The surface we are looking at belongs to an L-carnitine dehydrogenase from Alphaproteobacteria. It offered a binder a short helix with exposed proline, valine and alanine, a leucine and a phenylalanine nearby, and a charged patch of two aspartates and an arginine.

Here is the target: MSDAAPFLSSYHAVEEGWIDFNGHMNMGYYTVLFDRCADEAFAEMGFGPDYVATRNLTTFSAEFHIRYLREVKLGDRVRSTFYLLDHDEKRFHSFQELYHEDGWLAATGEGLTLHVDLGGPRVTPMPEDVRNRVEAMAQAHAALPRPDGVGRKIGIRRKG

And here is the starting minibinder, 64 residues long: HMTKMQKLFEAWKVVVRDYSQGKTTLTREDVIATLEYLLKEVGNDDPMLASIIEKAIRYFEALQ

Every structure and outcome I describe was computed, and none was measured.

On the binder's first helix, F9 rested on target L118, while W12, K13, V16 and R17 covered the target from P49 to N56. On its third helix, M48 met target F60, A56 and Y59 met target P49, and K55 and R58 faced the charged patch. Each design was made by mutating the best binder so far, which I call the parent.

## Design 1: M48L, K55A, R58E

With M48L, K55A and R58E present, the binder's hold was predicted to loosen greatly. No reliable pose emerged. In the parent, M48 had touched target F60, K55 had formed salt bridges with target D35 and D39, and R58 had lain against target R36. Alanine cannot make those bridges, although any of the three mutations could have contributed.

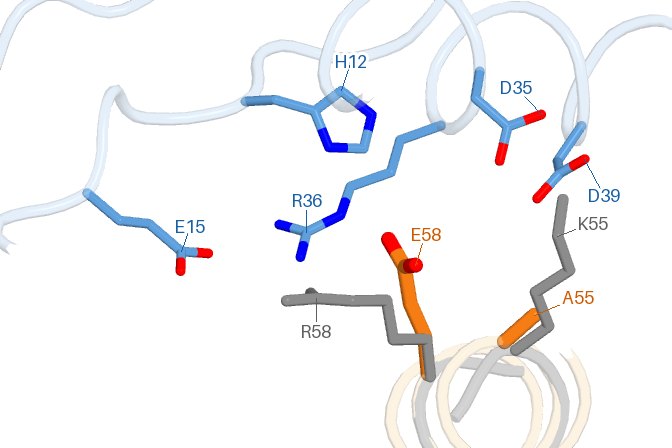
R58E and K55A laid onto the parent's pose near target D35, R36 and D39, with old side chains gray, new ones orange and target residues blue. Dashes in these pictures mark polar contacts in a single prediction; a bond that most other predictions lack is treated as absent in the text.

## Design 2: S20E, R58A, Y59F

The S20E, R58A, Y59F variant was modelled as a much weaker binder, and its placement was uncertain. Binder S20 had only grazed target D50, so a glutamate there may have been repelled. The other mutations removed the arginine beside target R36 and the hydroxyl of the ring on target P49.

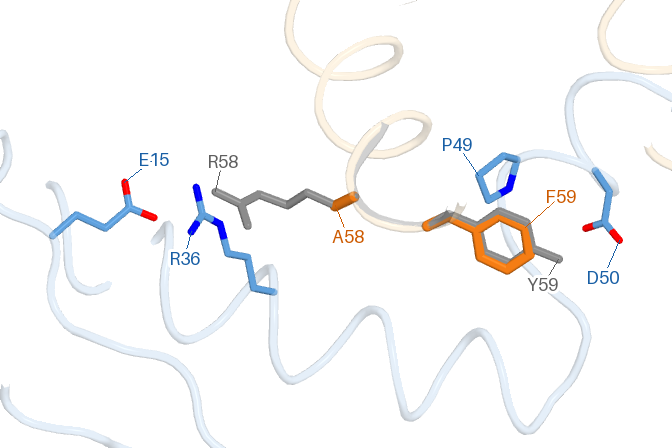
R58A and Y59F laid onto the parent's pose near target R36, P49 and D50.

## Design 3: F9L

F9L gave a worse predicted binder. Phenylalanine had reached target L118, whereas the smaller leucine made no consistent contact. Binder I52 picked up target L118 and binder S20 gained a hydrogen bond to target D50, but binder R17 left target A53. In this parent, the gains apparently did not cover the losses.

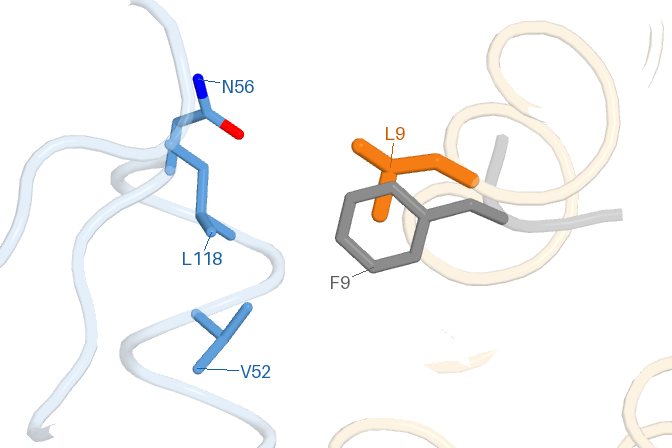
F9L beside target V52, N56 and L118.

## Design 4: Y59E

Following Y59E, the complex was predicted to be less stable. Glutamate still touched target P49, but binder V16 lost that proline and binder R17 lost target A53, while binder S20 gained a hydrogen bond to target D50. Aromatic rings sit well on proline, and a carboxylate was probably a poor substitute.

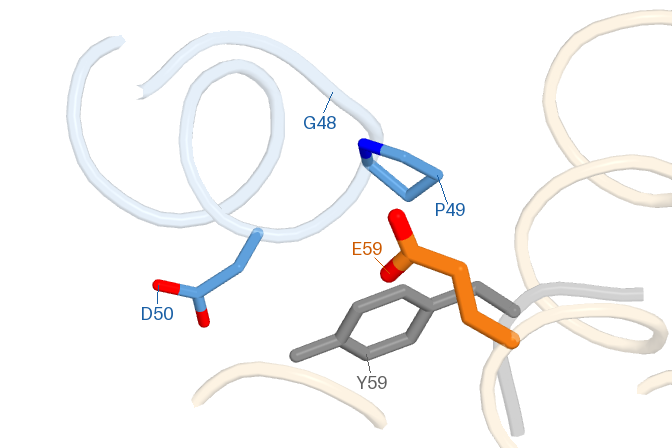
Y59E beside target G48, P49 and D50.

## Design 5: K13N, V16H, R58Q

K13N, V16H and R58Q together seemed to hurt predicted binding badly. Binder K13 had touched target A53 and hydrogen-bonded to target N56, while binder V16 had covered target P49 and A53. A shorter asparagine and a bulkier, polar histidine may have fitted poorly, and R58Q removed a charge, but there was no trustworthy pose to check.

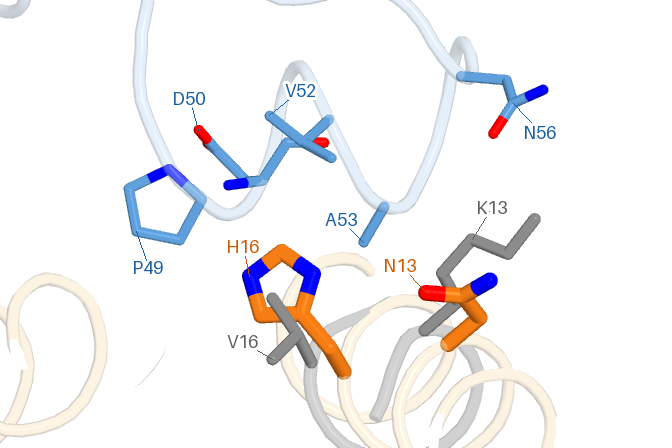
V16H and K13N laid onto the parent's pose near target P49, A53 and N56.

## Design 6: F9L, T25D, Y59E

With F9L, T25D and Y59E in place, the computed grip weakened sharply, leaving no clear pose. The mutations facing target L118 and P49 had each been unfavorable alone, and their costs may have added up. Binder T25, in a loop, had made no lasting contact with the target.

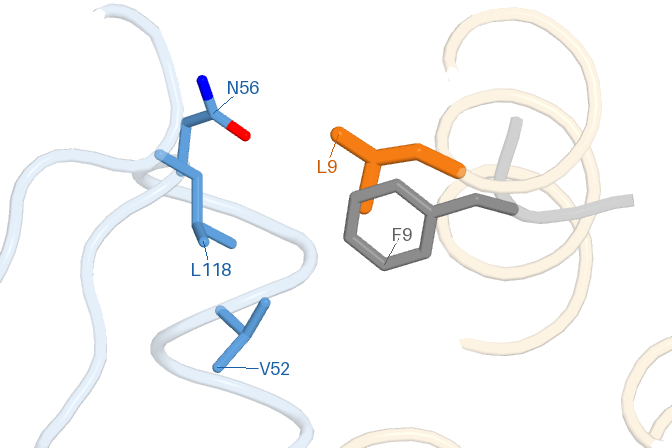
F9L with target V52, N56 and L118.

## Design 7: R58E

The R58E variant, modelled with the target, appeared to be a far weaker binder and could not be placed reliably. You might have expected a gain, since binder R58 had pressed against the like-charged target R36. But that arginine lay among the target's D35 and D39, so the patch as a whole may have disfavored another acid.

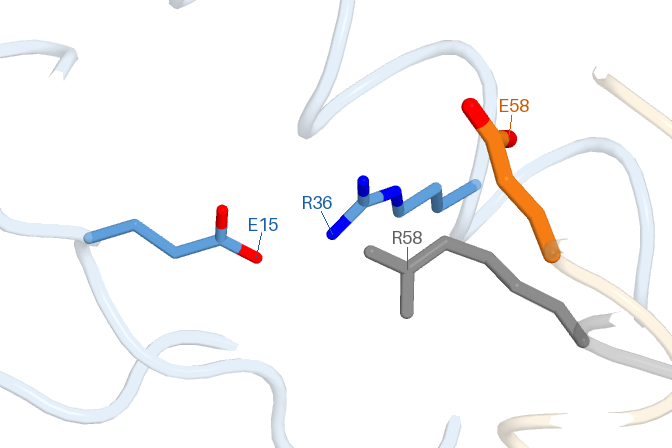
R58E beside target E15 and R36.

## Design 8: F9W, K55R, A56S

F9W, K55R and A56S made a much worse predicted binder, with no dependable pose. Each enlarged an interface side chain: the ring on target L118, the base bridging target D35 and D39, and the alanine against target P49. Crowding was one possible cause, though I cannot assign it to any one position.

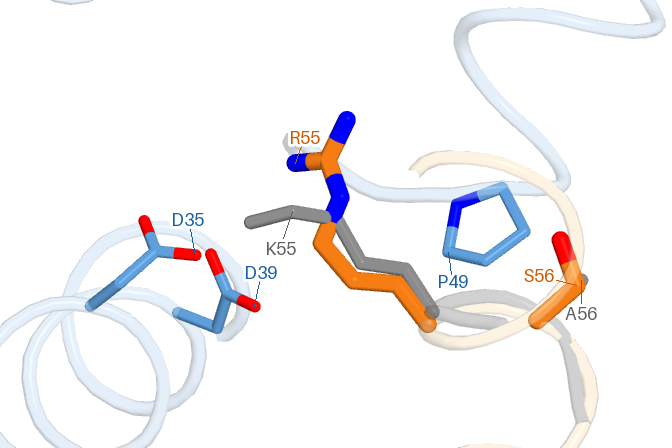
K55R and A56S laid onto the parent's pose near target D35, D39 and P49.

## Design 9: Q6E

After Q6E, the modelled complex was about equally stable. Neither glutamine nor glutamate at this first-helix position kept contact with the target, which probably explains the indifference. Binder S20 gained packing and a hydrogen bond with target D50, but the starting design remained the parent.

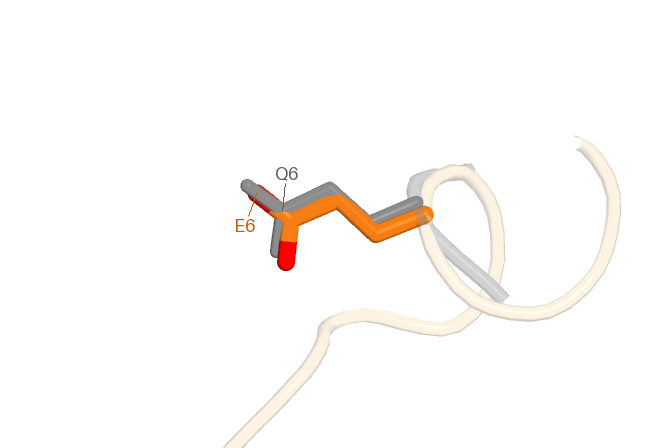
Q6E, with no target residue near enough to be drawn.

## Design 10: V16M, S20N, R58M

V16M, S20N and R58M appeared to do great harm to predicted binding. They altered the side chains facing target P49 and A53, D50, and R36, respectively. Methionine may have been too long at binder position 16, or lacked a useful charge at 58, but the pose was too uncertain to say.

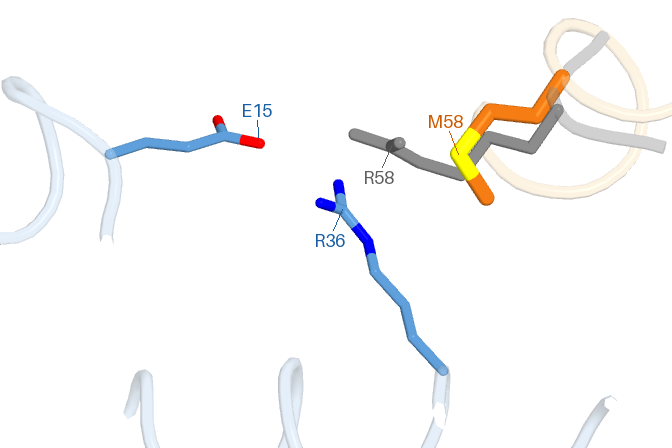
R58M beside target E15 and R36.

## Design 11: W12Y

With W12Y present, the binder's hold was predicted to tighten greatly. Tryptophan had lain across target P49, V52 and A53. Tyrosine stayed against V52 and A53 and made a hydrogen bond to the backbone of P49. Elsewhere, binder S20 bonded to target D50 and binder I52 reached target L118, while binder R17 left target A53.

Those same secondary shifts had accompanied F9L in design 3, so the likelier source of the gain was the tyrosine itself, a smaller ring with a well-placed hydroxyl. This design became the parent.

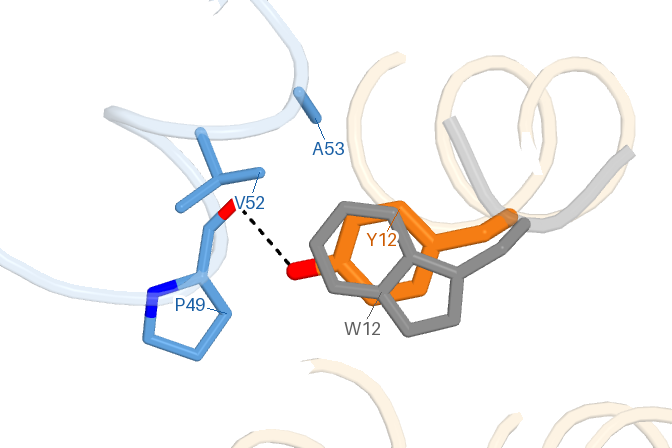
W12Y beside target P49, V52 and A53.

## Design 12: F9L, Y12F, M48V

The F9L, Y12F, M48V variant was modelled as binding about as well as its parent, and was not kept. Binder L9 retained target L118 but lost target V52. Binder F12 held only target V52, giving up A53 and the backbone hydrogen bond. Binder position 48 moved from target L118 to F60, and binder I52 gained target V52. Either the new packing compensated, or ring size mattered more than the hydrogen bond.

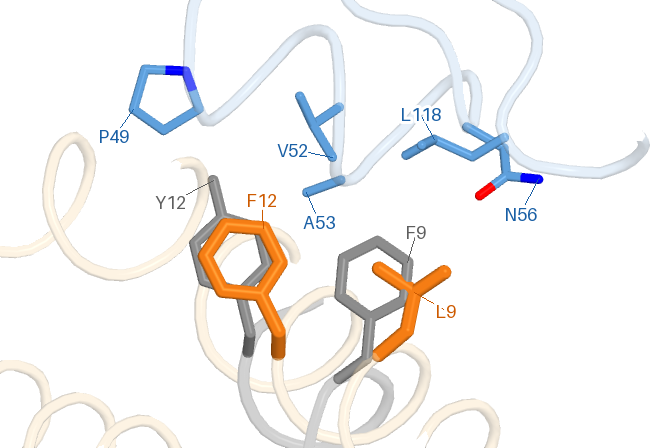
Y12F and F9L near target P49, V52, A53 and L118.

## Design 13: R58E

R58E, now on the parent carrying Y12, gave a worse predicted binder. Glutamate replaced the like-charge contact with target R36 by a salt bridge, but also came close to the negative target D39. Binder M48 gained a contact with target P121. The repulsion may have outweighed the bridge, which is a reason to judge a charge against all its neighbors.

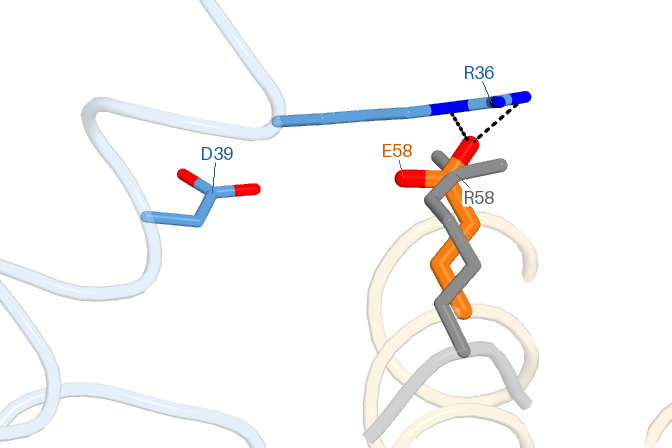
R58E beside target R36 and D39.

## Design 14: F9L, T34I, D46S

Following F9L, T34I and D46S, the complex was predicted to be more stable, and all three were carried forward. Binder L9 kept target L118 and released target V52, which binder I52 picked up. Unlike in design 3, leucine stayed in contact, perhaps because Y12 had changed how the helix sat.

Binder positions 34, in the second helix, and 46, in a loop, had no persistent target contact before or after. The contacts did not clearly explain the gain, and no single mutation can take the credit.

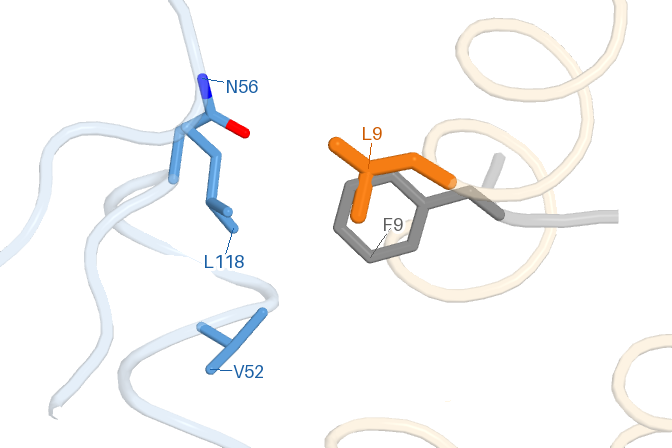
F9L near target V52, N56 and L118.

## Design 15: Y12G, R58H, Y59K

Y12G, R58H and Y59K seemed to damage predicted binding severely. Glycine lost all of the tyrosine's contacts with target P49, V52 and A53, and it also tends to destabilize helices. Histidine still touched target R36 but lacked the salt bridge to target D39 that arginine made in this parent. Lysine stayed on target P49 and gained a bridge to target D50, while binder R17 lost target T54. The new bridge was apparently too little compensation.

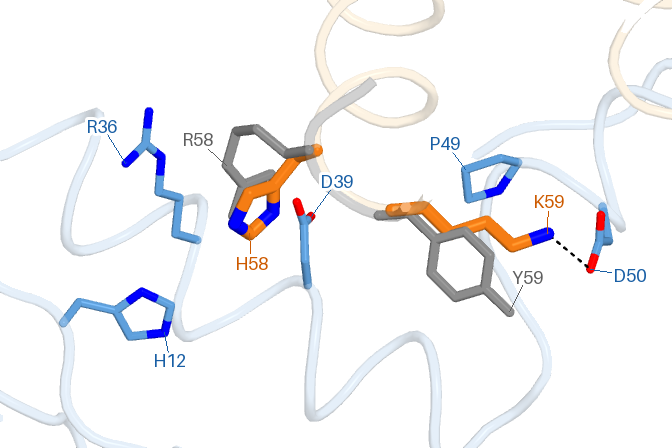
R58H and Y59K near target R36, D39, P49 and D50.

## Design 16: K13M

With K13M in place, the binder's hold was expected to loosen. Methionine lay against target A53 and N56, but lysine's hydrogen bond to N56 was gone. Since this mutation came alone, it suggested that the polar tip was worth more than the added packing.

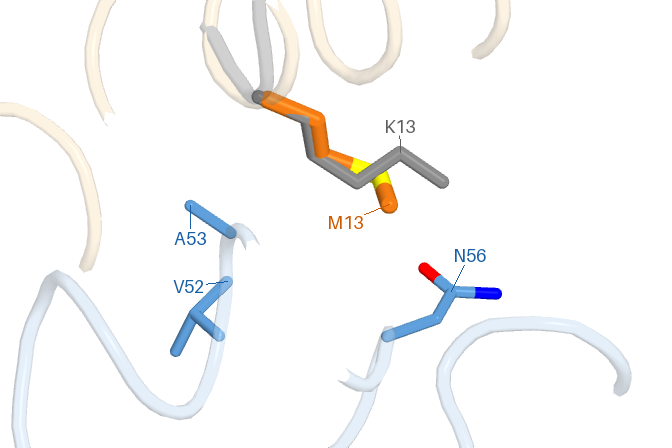
K13M beside target V52, A53 and N56.

## Design 17: K13P, K55F, R58S

The K13P, K55F, R58S variant was modelled as a far weaker binder, without a convincing pose. It removed the side chains that had hydrogen-bonded to target N56 and formed salt bridges with target D35 and D39. Proline may also have distorted the binder's first helix.

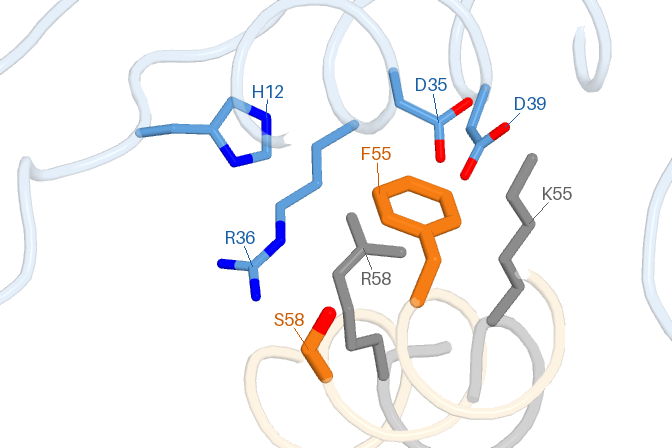
K55F and R58S laid onto the parent's pose near target D35, R36 and D39.

## Putting it together

The best binder overall was design 14, which carried F9L, W12Y, T34I and D46S and was predicted to bind far better than the start, with a confidently modelled interface.

Here is its sequence: HMTKMQKLLEAYKVVVRDYSQGKTTLTREDVIAILEYLLKEVGNDSPMLASIIEKAIRYFEALQ

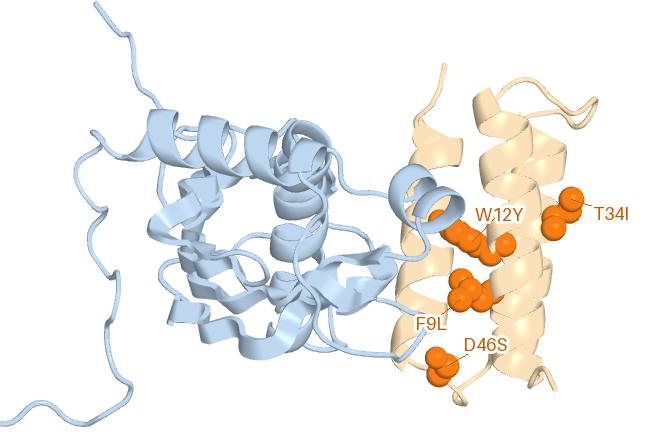
The whole final complex, with the target pale blue, the binder pale orange and the side chains that differ from the start as orange spheres.

So what did this target want? On the binder's first helix, the predictions favored tyrosine over tryptophan at position 12, covering target V52 and A53 and bonding to the backbone of target P49. Phenylalanine was tolerated there alongside other mutations. They also favored lysine at 13, hydrogen-bonding to target N56. In the best model, binder V16, R17 and S20 completed that face, while hydrophobic residues at binder positions 9, 48 and 52 gathered around target L118. Leucine at 9 was acceptable only in designs that also had a smaller ring at 12.

On the third helix, the predictions favored tyrosine at 59 against target P49 and arginine at 58 near target D39. The best model also kept a small alanine at 56 and a lysine at 55 bridging target D35 and D39, though neither was tested alone.

The clearest things to avoid, according to the predictions, were glutamate at binder position 58 or 59 and a nonpolar replacement at 13. With less certainty, because those mutations came in groups, they also argued against glycine or proline in the first helix and against stripping positive charge from the face that met the target's aspartates.